Designing a minibinder against the response regulator RR06

The target is the response regulatory domain of RR06, from Streptococcus pneumoniae serotype 2. The site spans two of its helices and the loops beside them, combining exposed hydrophobic side chains with several charged ones.

Target sequence: NILVADDEEMIREGIAAFLTEEGYHVIMAKDGQEVLEKFQDLPIHLMVLDLMMPRKSGFEVLKEINQKHDIPVIVLSALGDETTQSQVFDLYADDHVTKPFSLVLLVKRIKALI

Starting binder, 79 residues: SNPFAAQLAEIIKLARNRDRRASIETEFAIKQLERYAGPGDHYLHSVIRELANLLRALKAGDDKLIDEAIRELQKAIAQ

Here is the predicted structure of the unmutated complex.
């Protein structure tokens, strides 16, 4: 089960469609609260997380998940957000992907981590 | 630097191989590029136009149209 957390519907649904085509079972969350709820309800084996969500930033969610779970996390970040990228990547993420990105290359990164 | 370069390269590779993932990646690329292309960005708009042509060819499953669309996309990228 792969959790995709992004507040942008286009990104969230695009990733989910591609991962489903690859044979993965995908769970979607539109904000940090939904991420925490999905972790309570389902076994999550990898998370793709957008840190640029407004309320309850993905950074806060990532810290909470890392304290309770040992799963790979790929972080999505916006092009040009260099300061946020550096801090998050050094501390919590297993890999990171800058928007805009390739779905094929994202799947390759997922396969490398599971 | 072209932040879409890796994605466009993957699209061409998938389309040449007739990979079933080609249409999903192409449609995703169109949507991403549309967010970045301003009204005067003729380069990105020409790339988007050729991606749309490729998407139509992929959905039709027409090998000749796909090959032509790949060639036109490569020309647009090289501009």
């Amino acid at each position: 089960n792969i959790l995709v957390a992004d507040d942008e519907e286009m990104i969230r649904e695009g990733i989910a469609a591609f991962l489903t085509e690859e044979g993965y079972h995908v769970i979607m969350a539109k904000d940090g609260q939904e991420v925490l709820e999905k972790f309570q309800d389902l076994p999550i084996h990898l998370m793709v997380l957008d840190l640029m969500m407004p309320r309850k930033s993905g950074f806060e969610v990532l810290k909470e998940i890392n304290q309770k779970h040992d799963i790979p996390v790929i972080v999505l970040s916006a092009l040009g957000d260099e300061t946020t990228q550096s801090q998050v990547f050094d501390l919590y993420a297993d890999d990171h992907v800058t928007k805009p990105f390739s779905l094929v290359l994202l799947v390759k990164r997922i396969k490398a981590l599971i | 630097s072209n932040p879409f370069a890796a994605q466009l390269a993957e699209i061409i590779k998938l389309a040449r191989n007739r990979d079933r993932r080609a249409s999903i990646e192409t449609e995703f690329a169109i949507k991403q590029l549309e967010r970045y292309a301003g009204p005067g960005d003729h380069y990105l708009h020409s790339v988007i136009r050729e991606l749309a042509n490729l998407l139509r060819a992929l959905k039709a499953g027409d090998d000749k149209l796909i090959d032509e669309a790949i060639r036109e996309l490569q020309k647009a990228i090289a501009q």

On the target, one helix supplies Met10, Ile11, Gly14, Phe18, Glu21 and Glu22, while a loop carrying Pro100, Phe101 and Ser102 leads into another helix bearing Leu103, Val104, Leu105 and Lys108. The binder meets this surface with its first two helices. Each step modifies the working design, meaning the best so far, and is compared with it. All structures and binding effects here are computed predictions, not experimental measurements.

1. If the binder's phenylalanine 28 were changed to methionine, predicted binding would be severely compromised. From helix 2, the ring lies against the target's Met10, Ile11, Gly14, Phe101 and Leu103. With methionine, the binder cannot be placed reliably, which suggests that a flexible chain is a poor stand-in for a broad, flat ring.

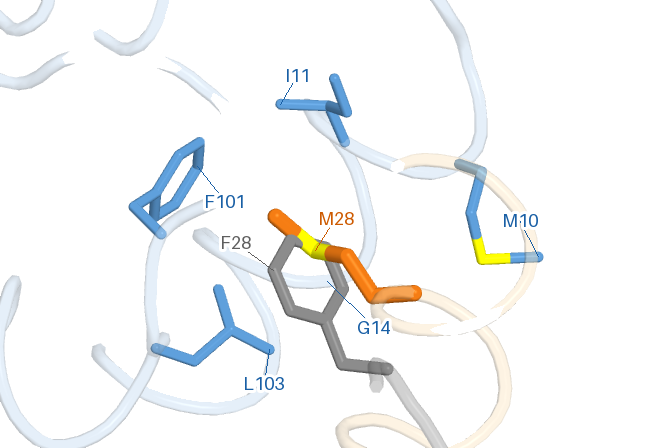
Phenylalanine 28 to methionine, with the old side chain gray, the new one orange, and target Met10, Ile11, Gly14, Phe101 and Leu103 blue. Each close-up shows one of several predicted models, with close polar atoms joined by dashes; the text follows the consensus of the predictions, so the two can differ.

2. The predicted outcome of arginine 21 to lysine is an improvement. Both side chains touch target Phe18 and form a salt bridge with Glu22, but lysine also nestles against target Glu21 and Glu22. Elsewhere, binder Ile24 gains contact with target Ala17, and binder Lys13 is no longer near the like-charged target Lys108. The smaller charged group may simply fit better, and Lys21 joins the working design.

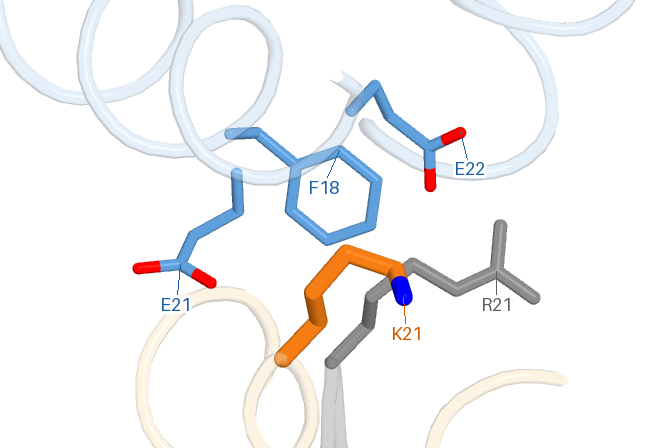
Arginine 21 to lysine, beside target Phe18, Glu21 and Glu22.

3. As a result of changing glutamate 10 to lysine, modelled affinity decreases sharply. This helix 1 glutamate rests on target Val104 and Leu105. Lysine loses the Leu105 contact and brings a positive charge close to target Lys108, so repulsion is a likely contributor.

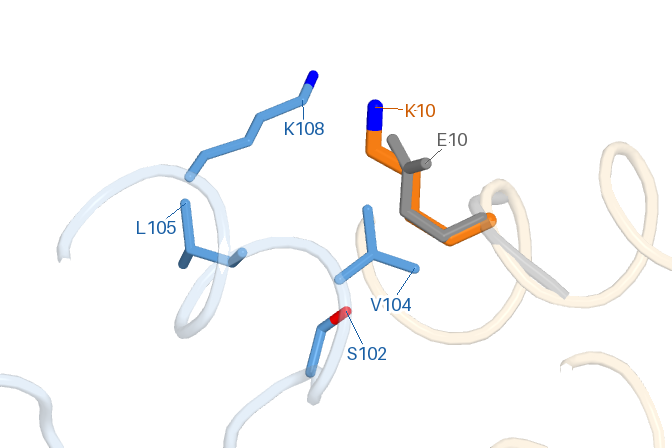
Glutamate 10 to lysine, near target Val104, Leu105 and Lys108.

4. Arginine 56 to glutamate: a probable wash for predicted binding. The position lies in helix 3, where neither side chain makes lasting contact with the target, which may be why reversing the charge matters so little. The working design keeps arginine.

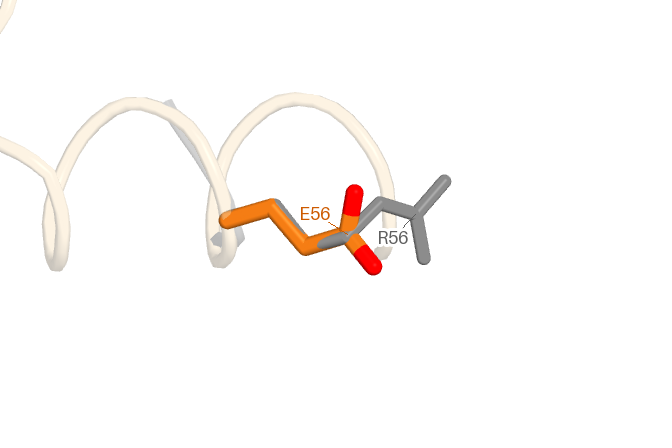
Arginine 56 to glutamate, with no target residue close enough to draw.

5. If lysine 21 is changed to arginine, glutamate 25 to leucine and lysine 31 to leucine, binding is expected to be much poorer. Binder Glu25 hydrogen bonds to target Ser102 and the backbone of Leu103 and Val104, whereas leucine only leans on target Phe18 and Leu103. Arg21 keeps the salt bridge to target Glu22, and Leu31 still touches target Met10, though binder Phe28 no longer does. The lost hydrogen bonds are a plausible cause, but all three substitutions could contribute.

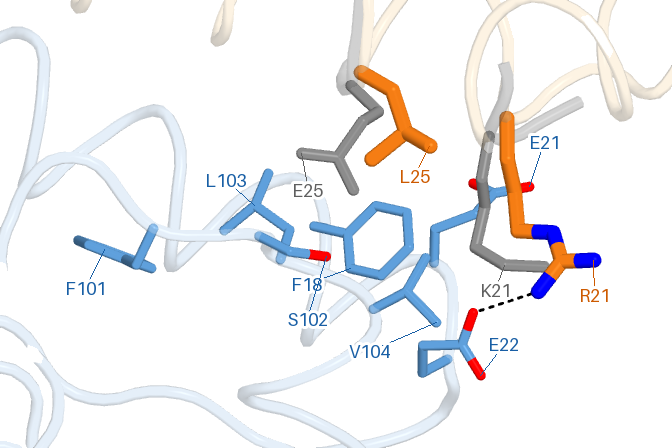
Glutamate 25 to leucine and lysine 21 to arginine, with target Phe18, Glu22, Ser102, Leu103 and Val104.

6. If glutamate 25 alone were changed to leucine, predicted binding would be compromised. Its hydrogen bonds vanish again, and helix 1 loses contacts too: binder Gln7 with the backbone of target Phe101, Glu10 with target Leu105, and Leu14 with target Val104. A carboxylate suits the exposed backbone amides at the start of a helix, a role leucine cannot fill. The loss is smaller than in step 5, suggesting that one or both companion substitutions added harm there.

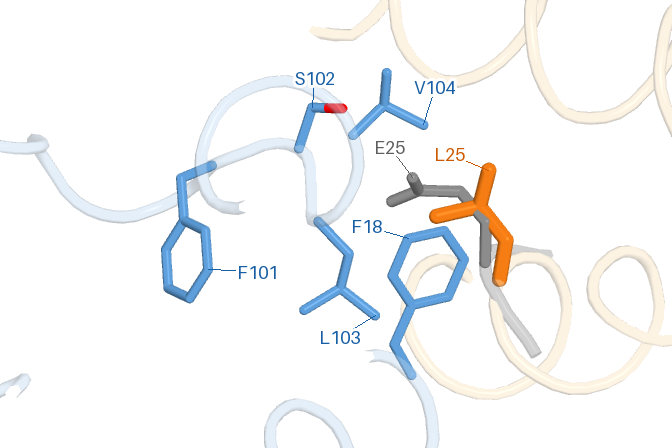
Glutamate 25 to leucine, facing target Phe18, Ser102, Leu103 and Val104.

7. The computed outcome of glutamate 25 to arginine, phenylalanine 28 to valine and glutamine 32 to methionine is a large loss. Together they remove the carboxylate, the aromatic ring and Gln32's hydrogen bond to the backbone of target Phe101. No trustworthy bound arrangement emerges, and the damage cannot be divided among them.

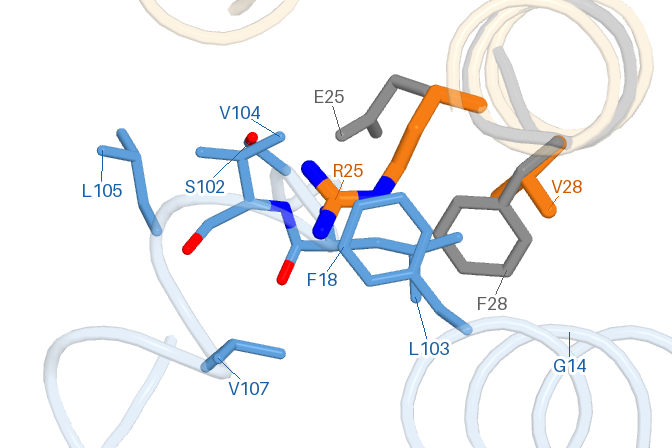
Glutamate 25 to arginine and phenylalanine 28 to valine, overlaid on the working design's pose near target Gly14, Phe18, Ser102 and Leu103.

8. As a result of changing phenylalanine 28 to isoleucine, predicted affinity falls steeply. As with methionine, the binder's position becomes uncertain. Being hydrophobic is apparently not enough: target Gly14 has no side chain, and the space above it probably suits a flat ring better than either aliphatic replacement.

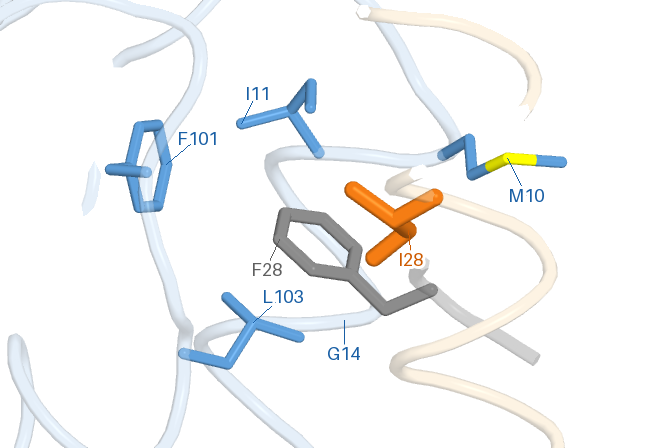
Phenylalanine 28 to isoleucine, among target Met10, Ile11, Gly14, Phe101 and Leu103.

9. Proline 3 to alanine, leucine 14 to valine and arginine 20 to lysine: a major predicted impairment. The original residues touch target Pro100, touch target Val104 and form a salt bridge with target Glu21, respectively. Each replacement is smaller, and the complex is no longer modelled with confidence. Trimming several contacts at once may be too much, though no single cause is isolated.

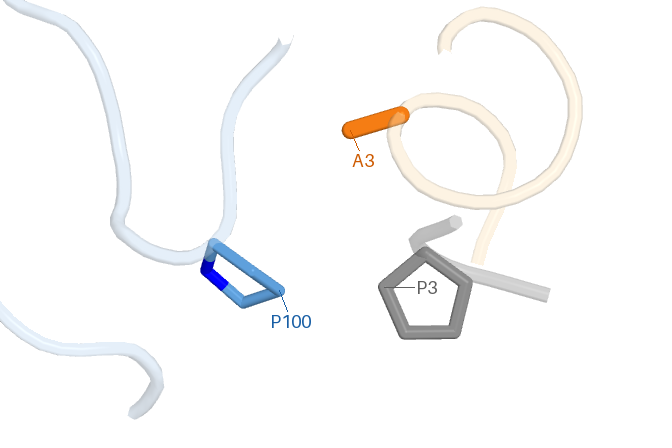
Proline 3 to alanine, overlaid on the working design's pose beside target Pro100.

10. If glutamine 7 is changed to methionine, arginine 20 to lysine and tyrosine 36 to arginine, binding is expected to be poorer. Met7 lies along the target loop from Pro100 to Ser102 but lacks glutamine's hydrogen bond to the Phe101 backbone. Lys20 only grazes target Glu21, losing the salt bridge, while Arg36 retains contact with target Pro100. The added packing seems not to repay the lost polar interactions.

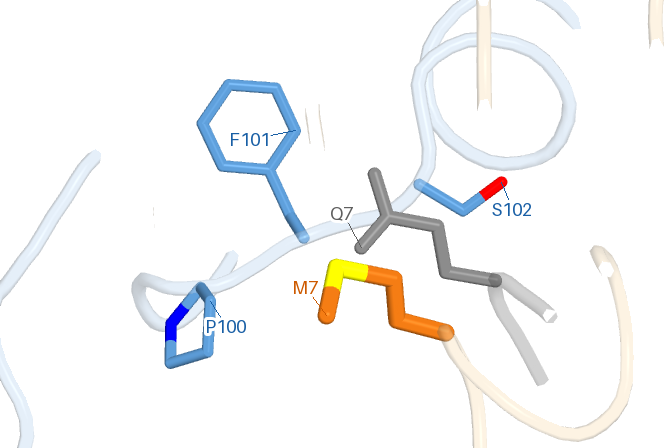
Glutamine 7 to methionine, along target Pro100, Phe101 and Ser102.

11. If lysine 21 were changed to glutamine, modelled binding would be badly compromised. Glutamine still touches target Phe18, but the salt bridge with Glu22 becomes a hydrogen bond. Binder Ile24 also loses target Ala17, and binder Lys13 again approaches target Lys108. Since lysine and arginine both supply a salt bridge and fare better, positive charge appears important beside the target's paired glutamates.

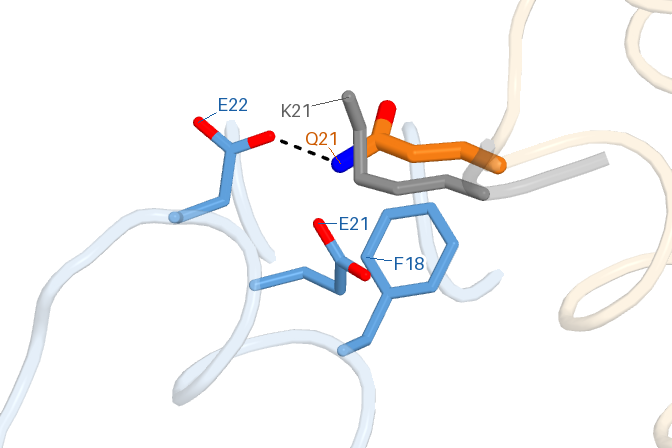
Lysine 21 to glutamine, beside target Phe18, Glu21 and Glu22.

12. The predicted outcome of phenylalanine 4 to methionine, glutamate 10 to valine and arginine 35 to isoleucine is a loss. Met4 stays on target Pro100, and Val10 touches target Ser102 as well as Val104 and Leu105. Ile35 sits against target Glu8, Met10 and Ile11 but gives up arginine's salt bridge to Glu8. Removing two charges may outweigh the new packing, although binder Leu14 and Lys21 also lose contacts.

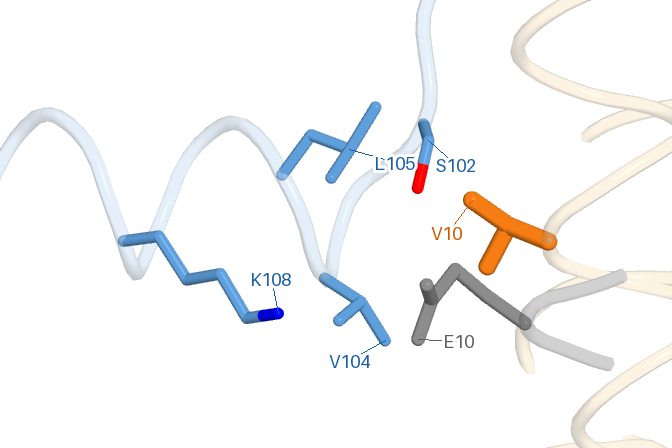
Glutamate 10 to valine, near target Ser102, Val104, Leu105 and Lys108.

13. As a result of changing proline 3 to isoleucine, serine 23 to isoleucine and lysine 75 to glutamate, predicted affinity increases. Ile3 touches target Pro100, as proline does, while position 23 in helix 2 and position 75 in helix 4 have no persistent target contact before or after. The contacts do not explain the gain, and all three substitutions enter the working design together.

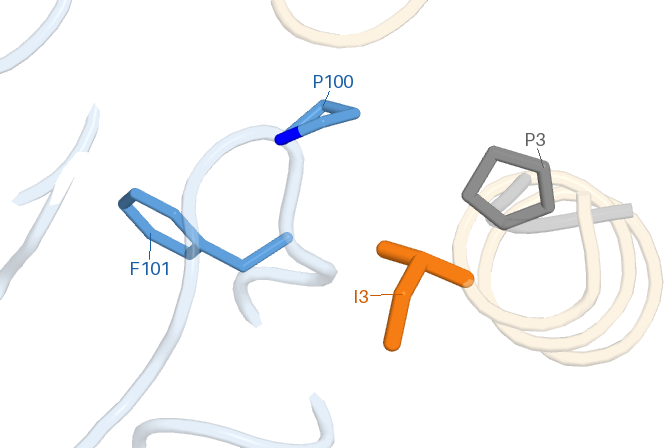
Proline 3 to isoleucine, next to target Pro100 and Phe101.

14. Asparagine 17 to arginine, arginine 56 to glutamate and lysine 59 to glutamate: a predicted impairment. Position 17 is in helix 1 and the others are in helix 3. None engages the target consistently in either form, so the contacts leave this loss unexplained.

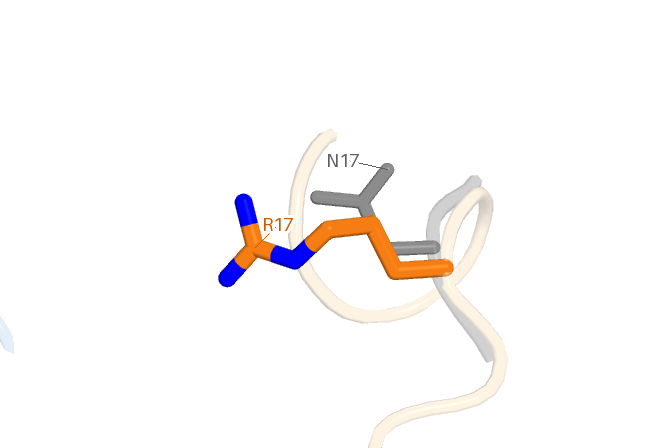
Asparagine 17 to arginine, with no target residue near enough to show.

15. If arginine 56 alone is changed to glutamate, now in the updated working design, binding is expected to be comparable. Again neither residue holds a contact with the target, and arginine stays. The loss in step 14 therefore probably involves position 17, position 59 or the combination.

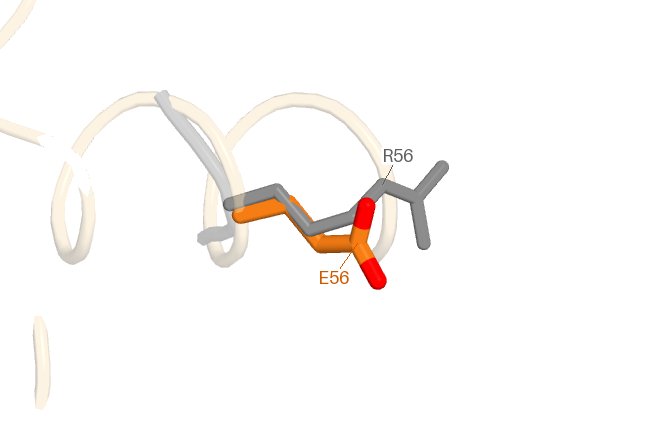
Arginine 56 to glutamate, with no target residue within drawing range.

16. If phenylalanine 28 were changed to methionine, lysine 31 to proline and arginine 35 to methionine, predicted binding would be greatly weakened. The binder has no dependable placement, as with Met28 alone in step 1. Proline may also distort helix 2 where it meets target Met10, and Met35 cannot form a salt bridge with target Glu8.

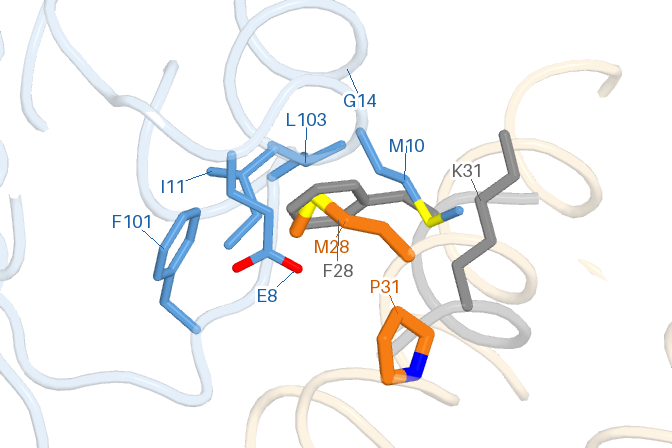
Phenylalanine 28 to methionine and lysine 31 to proline, with target Glu8, Met10, Gly14 and Phe101.

17. The computed outcome of glutamine 7 to histidine, leucine 14 to glutamate and arginine 20 to asparagine is a heavy loss. These replace the hydrogen bond partner of target Phe101, put a charge where leucine meets target Val104, and remove the positive partner of target Glu21. Any could matter, but without a reliable complex the new contacts are unknown.

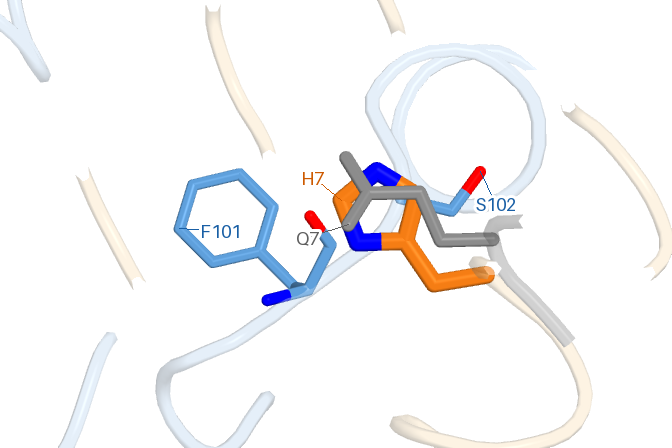
Glutamine 7 to histidine, beside target Phe101 and Ser102.

The best design is the one from step 13, which is predicted to bind far better than the start. It carries proline 3 to isoleucine, arginine 21 to lysine, serine 23 to isoleucine and lysine 75 to glutamate.

Final sequence: SNIFAAQLAEIIKLARNRDRKAIIETEFAIKQLERYAGPGDHYLHSVIRELANLLRALKAGDDKLIDEAIRELQEAIAQ

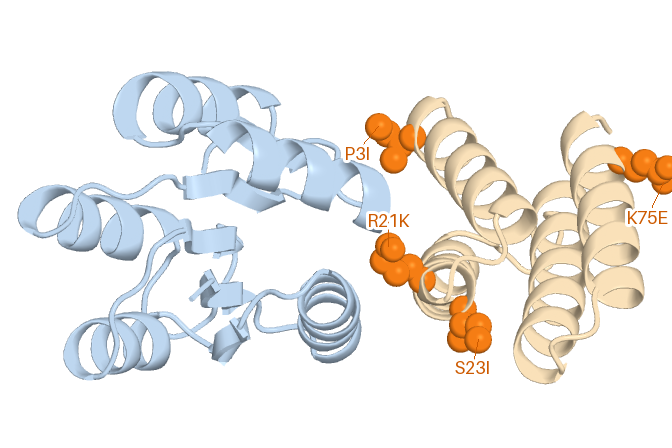
The final complex, with the target pale blue, the binder pale orange and the side chains that differ from the start as orange spheres.

The predictions favor a binder anchored by helix 2. They prefer phenylalanine at 28 for the hydrophobic patch around target Gly14, glutamate at 25 to hydrogen bond with target Ser102 and the adjoining backbone, and a positive charge at 21, with lysine the best tried, for target Glu22. On helix 1, they prefer glutamate to lysine at 10, near target Lys108.

Less direct evidence, from combined substitutions, favors keeping binder Gln7 and Gln32 for the backbone of target Phe101, Leu14 for target Val104, and Arg20 and Arg35 for target Glu21 and Glu8. The changes to avoid, on these predictions, are replacing the ring at 28 with an aliphatic chain, neutralizing position 21, placing a positive charge at 10, and trading hydrogen bonds or salt bridges for hydrophobic contact alone.